# Substitutions in a nanobody against a DUF5063 protein

A tryptophan in a loop is the landmark of this site on a DUF5063 domain-containing protein from Flavobacteriaceae, and the binder, a nanobody, gathers side chains around it. All structures here, and all judgments of whether a change helps or hurts binding, are computed rather than measured.

Target: MEELEHVPLYKKAKDIQNLVDSVVDVIMDSQLEYETEQEGQMIDDSLTYLGENSDLIPQKIALVHGEDIPYNEKMESACFIKNAAIEILTDLDHIELSGYKDIEYFDLLRNEIDDFRILFAEWVTTFDPWDYEIDRWGLFNPPGVKYDDYDPDDDLPFDIDDFFEDL

Starting nanobody: QVQLQESGGGLVQPGGSLRLSCTASESDYIINVMGWYRQISGKERELVARIMIRAPRTDYSDSVKGRFTITRDNTKNTVYLQMNSLKRGDTAVYYCNAKVQSSSERPDIWGQGTQVTVSS

Here is the predicted structure of the unmutated complex.
């Protein structure tokens, strides 16, 4: 099994996590200077979400790293990862709109998220649709797999093509 | 527990044909994928062909495309591998494989293997 720390997506996730930690630290130091309690609380909430979202991404990648994780579980974790990455961008926007002015690192983090998106899309193509469990909620099945107790032998014209005996 | 019973191997001349069968025992387990792997002497086991039982999808290794066909029979819980235009390089032990729903602890079920020998 390829070591997790050498997976390009995971390495980028850790870079993002470290950058978020630095951004949070800088803002926490400057936040002591805000004049209104409401401004401070709104920024504190956004910092909490930023940290939580950046921590979730490498955790979910690690959770499904390996050969024994079925397709539906990989896809489910991928959705959590995607949402967390998008929410980091939202968290940055909220901090900026709440009045924080020293935003030099925000563009760096936005660029890192965009780079992550590209690696993420490539990573999703590696999920093996032949190693799956049926998702009875219909969200995370491989192409062609139905959410119910479908028996393809009963309904498919493909049985005629599949019984091609020439040989 | 699912058990796989293989049949159909044997000796055949180059250019000939064989049909392998693999029947899964009746059980409470839902089988999602069945397929055939082979082990050529001195090499690792490799995919030959596989079929999704619950979807209209098949997959073949490049070395057998156009010569081998995997099919299933829904009334017999059986998959077949029709092997045409056999070559000496197809000589191997062929193993049936099944992947079952909801068991990450036992992701694969294997048959005992059947010998296919292509020789003049």
């Amino acid at each position: 099994m390829e070591e997790l720390e050498h997976v390009p997506l995971y390495k980028k996730a850790k870079d993002i996590q470290n950058l978020v930690d630095s951004v949070v630290d800088v803002i926490m130091d400057s936040q002591l200077e805000y004049e209104t309690e409401q401004e401070g609380q709104m920024i504190d909430d956004s910092l909490t979400y930023l940290g939580e979202n950046s921590d979730l991404i490498p955790q979910k990648i690690a959770l499904v790293h390996g050969e024994d994780i079925p397709y539906n579980e990989k896809m489910e974790s991928a959705c959590f990862i995607k949402n967390a990455a998008i929410e980091i961008l939202t968290d940055l926007d909220h901090i900026e709109l709440s009045g924080y002015k020293d935003i030099e690192y925000f563009d760096l983090l936005r660029n890192e998220i965009d780079d992550f998106r590209i690696l993420f899309a490539e990573w999703v193509t590696t999920f093996d649709p032949w190693d799956y469990e049926i998702d009875r909620w219909g969200l995370f099945n491989p192409p062609g797999v139905k959410y119910d107790d479908y028996d393809p032998d009963d309904d498919l014209p493909f049985d005629i093509d599949d019984f091609f005996e020439d040989l | 527990q699912v058990q796989l019973q293989e049949s159909g191997g044997g000796l055949v001349q180059p250019g000939g044909s064989l049909r392998l069968s693999c029947t899964a025992s009746e059980s409470d387990y839902i089988i999602n994928v069945m397929g055939w792997y082979r082990q050529i002497s001195g090499k690792e086991r490799e995919l030959v062909a596989r079929i999704m039982i619950r979807a209209p999808r098949t997959d073949y290794s490049d070395s057998v495309k156009g010569r081998f066909t995997i099919t299933r029979d829904n009334t017999k819980n059986t998959v077949y591998l029709q092997m045409n235009s056999l070559k000496r390089g197809d000589t191997a032990v062929y193993y049936c494989n099944a992947k079952v729903q909801s068991s990450s602890e036992r992701p694969d079920i294997w048959g005992q293997g059947t010998q296919v020998t292509v020789s003049s």

Numbering runs sequentially along each chain, with no antibody scheme. The binder's V33 in CDR1 and R50, M52, R57 and D59 in CDR2 surround target W130. Alongside, binder N32 and Q101 hydrogen-bond to the backbone of target Y132 and I134, respectively.

## V33Y, I53V and Q101F

Predicted binding after these substitutions is weaker. Aromatic rings replace the valine against target W130 and the CDR3 glutamine bonded to target I134, while binder I53 has no steady contact to lose. Crowding is plausible, but the variant cannot be placed reliably enough to tell.

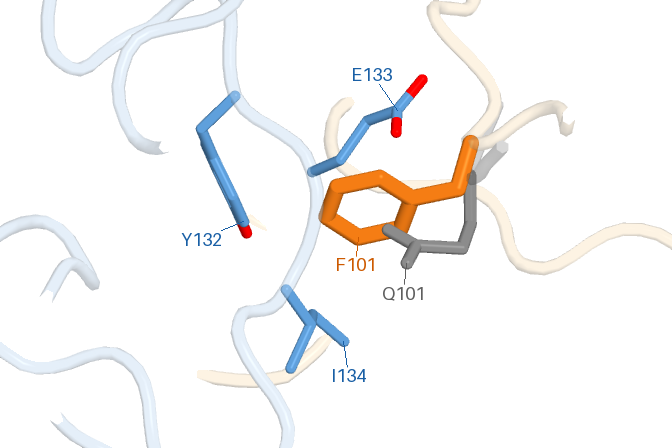
Q101F overlaid on the earlier pose, with the old side chain gray, the new one orange, and target Y132, E133 and I134 blue. Throughout, dashed lines are the polar contacts of just the one model drawn; the description keeps to bonds found in a majority of the models.

## I30V, M52L and R54L

In this model, the trio appears to leave the nanobody worse at binding, with an uncertain pose. Binder I30 only grazes the target, but M52 lies across target P129, W130 and Y132, where branched leucine may fit less well. R54L also removes the charge that pairs with target D149.

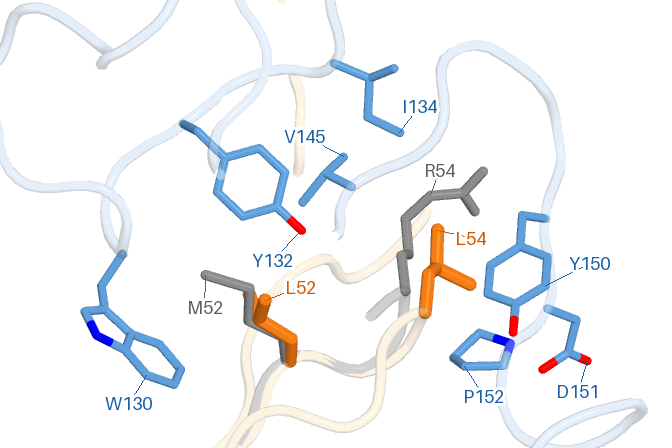
R54L and M52L overlaid on the earlier pose, near target W130, Y132 and I134.

## V33I, I51W and S102R

This variant brings a predicted loss of affinity. All three side chains grow: one already rests on target W130, and the others just brush target W130 and E133. No dependable pose emerges, so the contacts cannot assign blame.

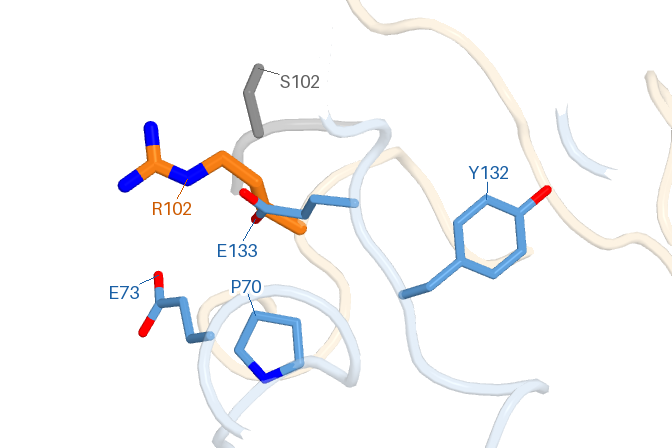
S102R overlaid on the earlier pose, near target P70, E73, Y132 and E133.

## A55L

Binding after A55L is expected to weaken. The CDR2 alanine sits against target G144, and touching a glycine means approaching the main chain closely. Leucine probably needs more room than that allows, though its placement is unresolved.

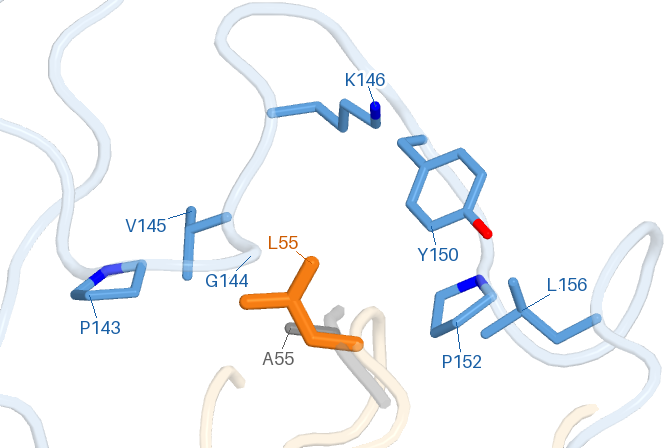
A55L overlaid on the earlier pose, beside target P143, G144 and V145.

## N32L, R50L and Q101V

These substitutions appear to make a poorer binder in the model, and give no convincing pose. Leucine and valine side chains cannot replace the amides' hydrogen bonds to the backbone of target Y132 and I134. R50L also shortens a side chain lying on target W130.

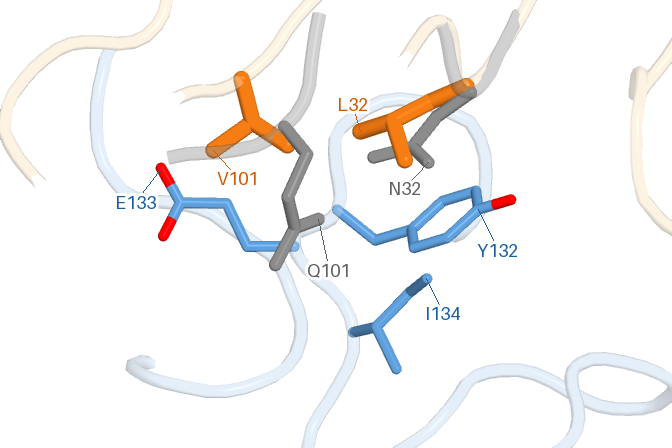
Q101V and N32L overlaid on the earlier pose, along target Y132, E133 and I134.

## Q101E

Q101E yields a predicted gain in affinity and replaces the starting nanobody as the best design so far. Glutamate keeps glutamine's shape, its contact with target E133 and its hydrogen bond to the backbone of target I134, while the pose shifts. A carboxylate may accept that bond more strongly, but it also brings like charge near E133, so the contacts explain the gain only partly.

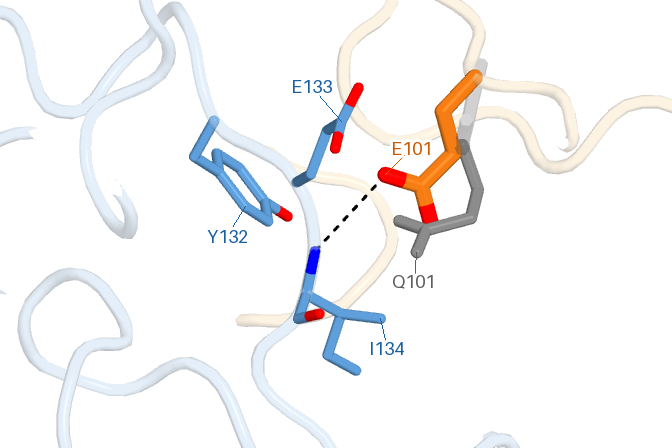
Q101E beside target Y132, E133 and I134.

## I30T, R54N and A55G

Computed binding after these substitutions is stronger, and all three are carried forward. Binder R54 pairs with target D149 but sits near the like-charged target R136. In a shifted pose, N54 instead hydrogen-bonds to target Y132 and, backbone to backbone, to target K146.

Binder T30 and G55 make only glancing contact, while N32 gains a backbone hydrogen bond to target Y132 and P56 settles on target G144. Smaller side chains may let CDR2 seat more closely, though no substitution is tested alone.

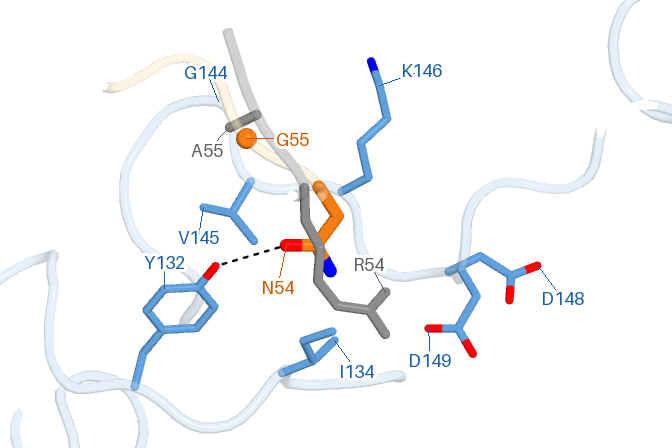
R54N and A55G among target Y132, G144, K146 and D149.

## R57M, S102N and S103T

The model makes this variant far worse at binding than the best design so far. Binder R57 rests on target P129 and W130, whereas neither CDR3 serine holds a steady contact. With no trustworthy new pose, the loss goes unexplained.

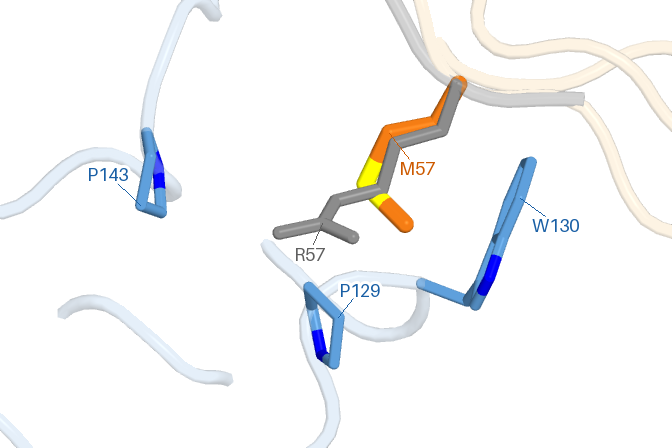
R57M overlaid on the earlier pose, near target P129, W130 and P143.

## V33F, R57F and T58M

Here there is a large predicted loss of affinity. Binder V33 and R57 both lean on target W130, and T58 skims it. Two phenyl rings may overfill the space around the indole, although the new arrangement is uncertain.

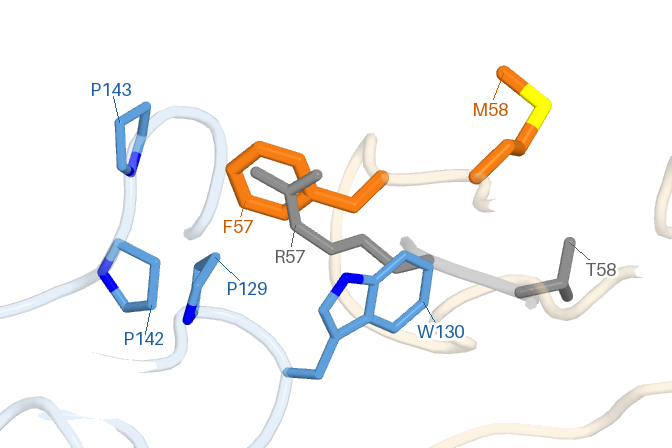
R57F and T58M near target P129, W130, P142 and P143.

## R50F, R57L and E101V

Modelled binding after this set is much weaker, and no reliable pose is found. Both binder arginines on target W130 become hydrophobic residues, and valine lacks the carboxylate that bonds to the backbone of target I134. Either region could account for the drop.

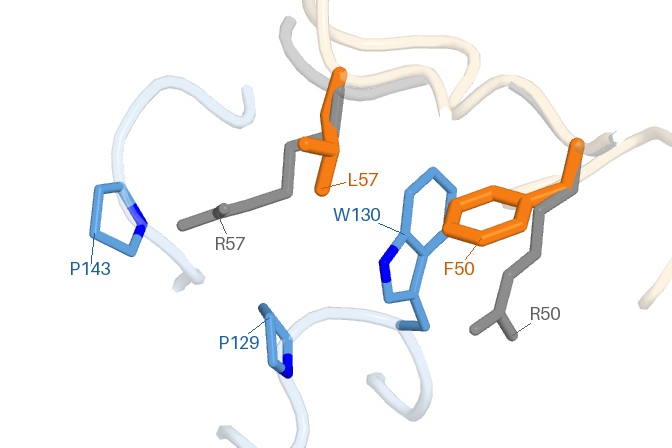
R57L and R50F overlaid on the earlier pose, near target P129 and W130.

## R57M, P107L and D108Q

In this model, the combination appears to improve binding, and it becomes the best design so far. Methionine, flexible and unbranched like arginine, keeps the contacts with target P129 and W130. Binder positions 107 and 108 in CDR3 have no steady contact before or after, yet K99 now hydrogen-bonds to the backbone of target W130, and V33 reaches target Y132.

R57M also appears in the much poorer variant with S102N and S103T, so the accompanying CDR3 substitutions seem to make the difference, perhaps through loop shape.

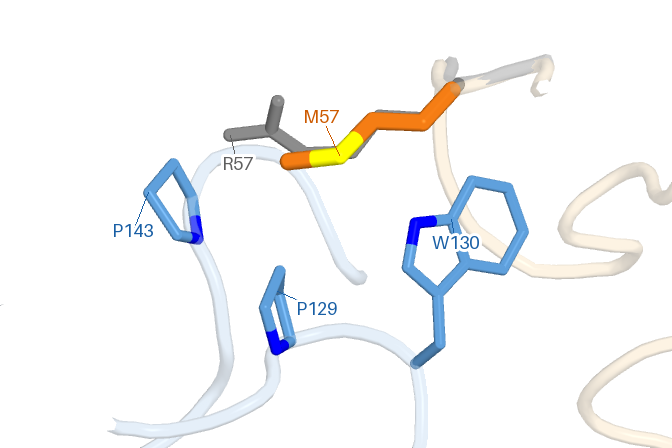
R57M near target P129, W130 and P143, with the old binder overlaid on the new pose.

## R50E, T58L and K99R

This variant suffers a steep loss of predicted affinity. All three binder positions border target W130: R50 lies against it, T58 grazes it and K99 bonds to its backbone. Reversing a charge or enlarging the hydrogen-bond donor could upset that arrangement, but the pose is too uncertain to say.

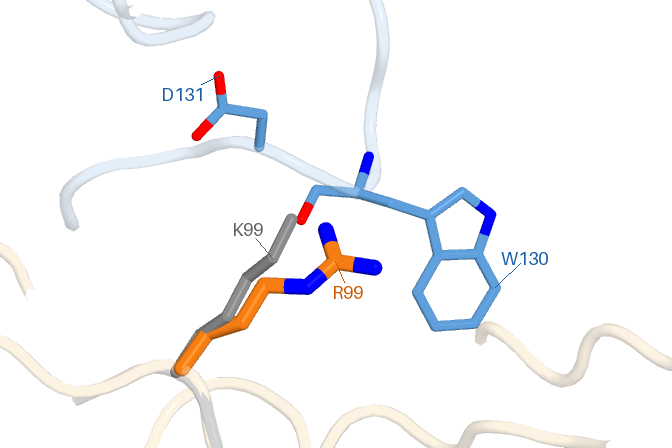
K99R overlaid on the earlier pose, beside target W130 and D131.

## N32S

Binding after N32S alone is predicted to be far weaker. Serine still touches target Y132 and bonds to it through the binder's main chain, but loses asparagine's hydrogen bond to the Y132 backbone and its contact with target I134. It is probably too short.

The binder also loses the bonds from T30 to target D149 and from N54 to target Y132, along with M52's contact with target V145. New contacts from N54 to target I134 and from R106 to target E133 apparently do not compensate.

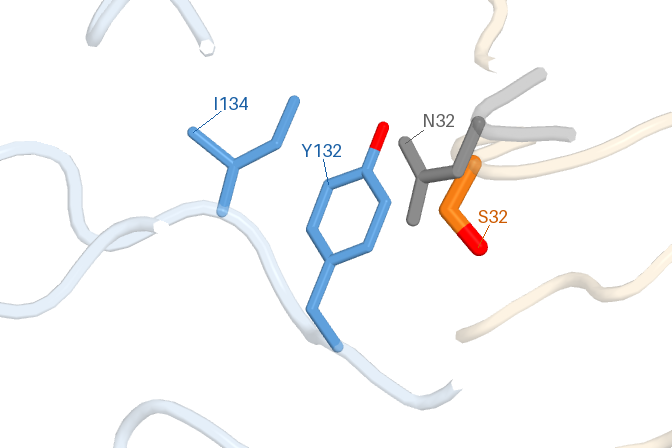
N32S beside target Y132 and I134.

## D28G, N54M and K99N

As modelled, these substitutions leave a weaker binder. M54 keeps the main-chain bond to target K146 and lies against target K146, D148 and D149, but gives up the hydrogen bond to target Y132. The shorter N99 scarcely reaches target W130, and binder V33 slips off Y132. Position 28 makes no steady contact either way, so the lost hydrogen bonds are the likelier cause.

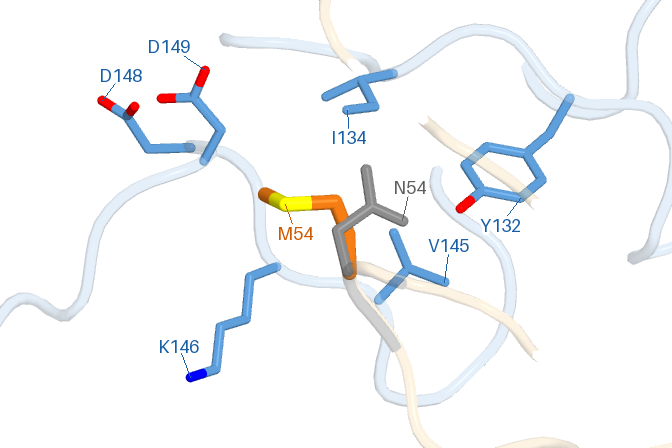
N54M among target Y132, K146, D148 and D149.

## S27Q, K99R and R106L

The result is a large predicted drop in affinity. Binder R106 forms salt bridges with target D68 and D131 and bonds to the D68 backbone, whereas leucine offers only packing, against target P70, Y132 and E133. Binder R99 pairs with D131 but abandons lysine's bond to the backbone of target W130, and N54 trades target Y132 for the backbone of target D148. Position 27 stays out of steady contact. The disrupted polar network probably matters, though the substitutions cannot be separated.

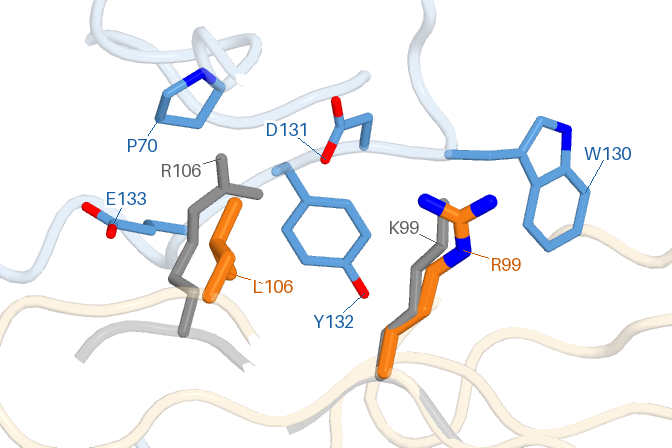
R106L and K99R near target P70, W130, D131 and E133, with the old binder overlaid on the new pose.

## What this target wants from a binder

The best design overall carries I30T, R54N, A55G, R57M, Q101E, P107L and D108Q. It is predicted to bind far better than the start, with moderate confidence in its interface.

Final nanobody: QVQLQESGGGLVQPGGSLRLSCTASESDYTINVMGWYRQISGKERELVARIMINGPMTDYSDSVKGRFTITRDNTKNTVYLQMNSLKRGDTAVYYCNAKVESSSERLQIWGQGTQVTVSS

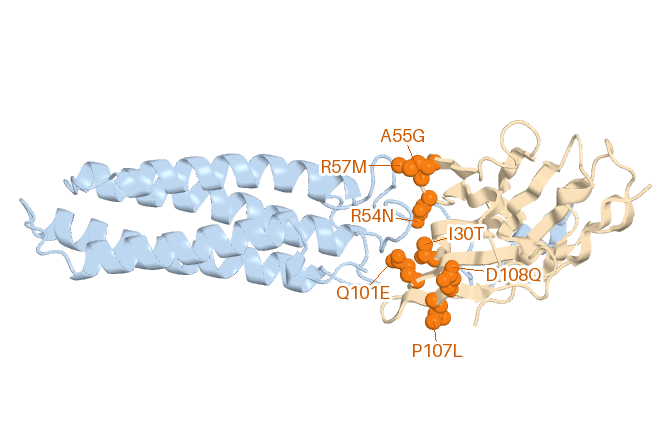
The final complex, with the target pale blue, the binder pale orange and side chains that differ from the start as orange spheres.

The predictions favor surrounding target W130 with compact or flexible side chains: binder V33, R50, M52, M57 and D59. Around these, they favor polar groups that reach the target's loop backbone, with K99 bonding to target W130, N32 to target Y132 and E101 to target I134. Asparagine at 32 and glutamate at 101 have the clearest support, since single substitutions test them.

In the final model, binder E101 also pairs with target R136, T30 bonds to target R136 and D149, N54 links target Y132 and K146, and R106 meets the acidic target D68 and D131.

The predictions argue against shortening N32 or placing bulk at binder position 55, opposite target G144. Less directly, because the substitutions come in groups, they also disfavor adding aromatic rings around target W130 and exchanging the hydrogen-bonding side chains for hydrophobic ones.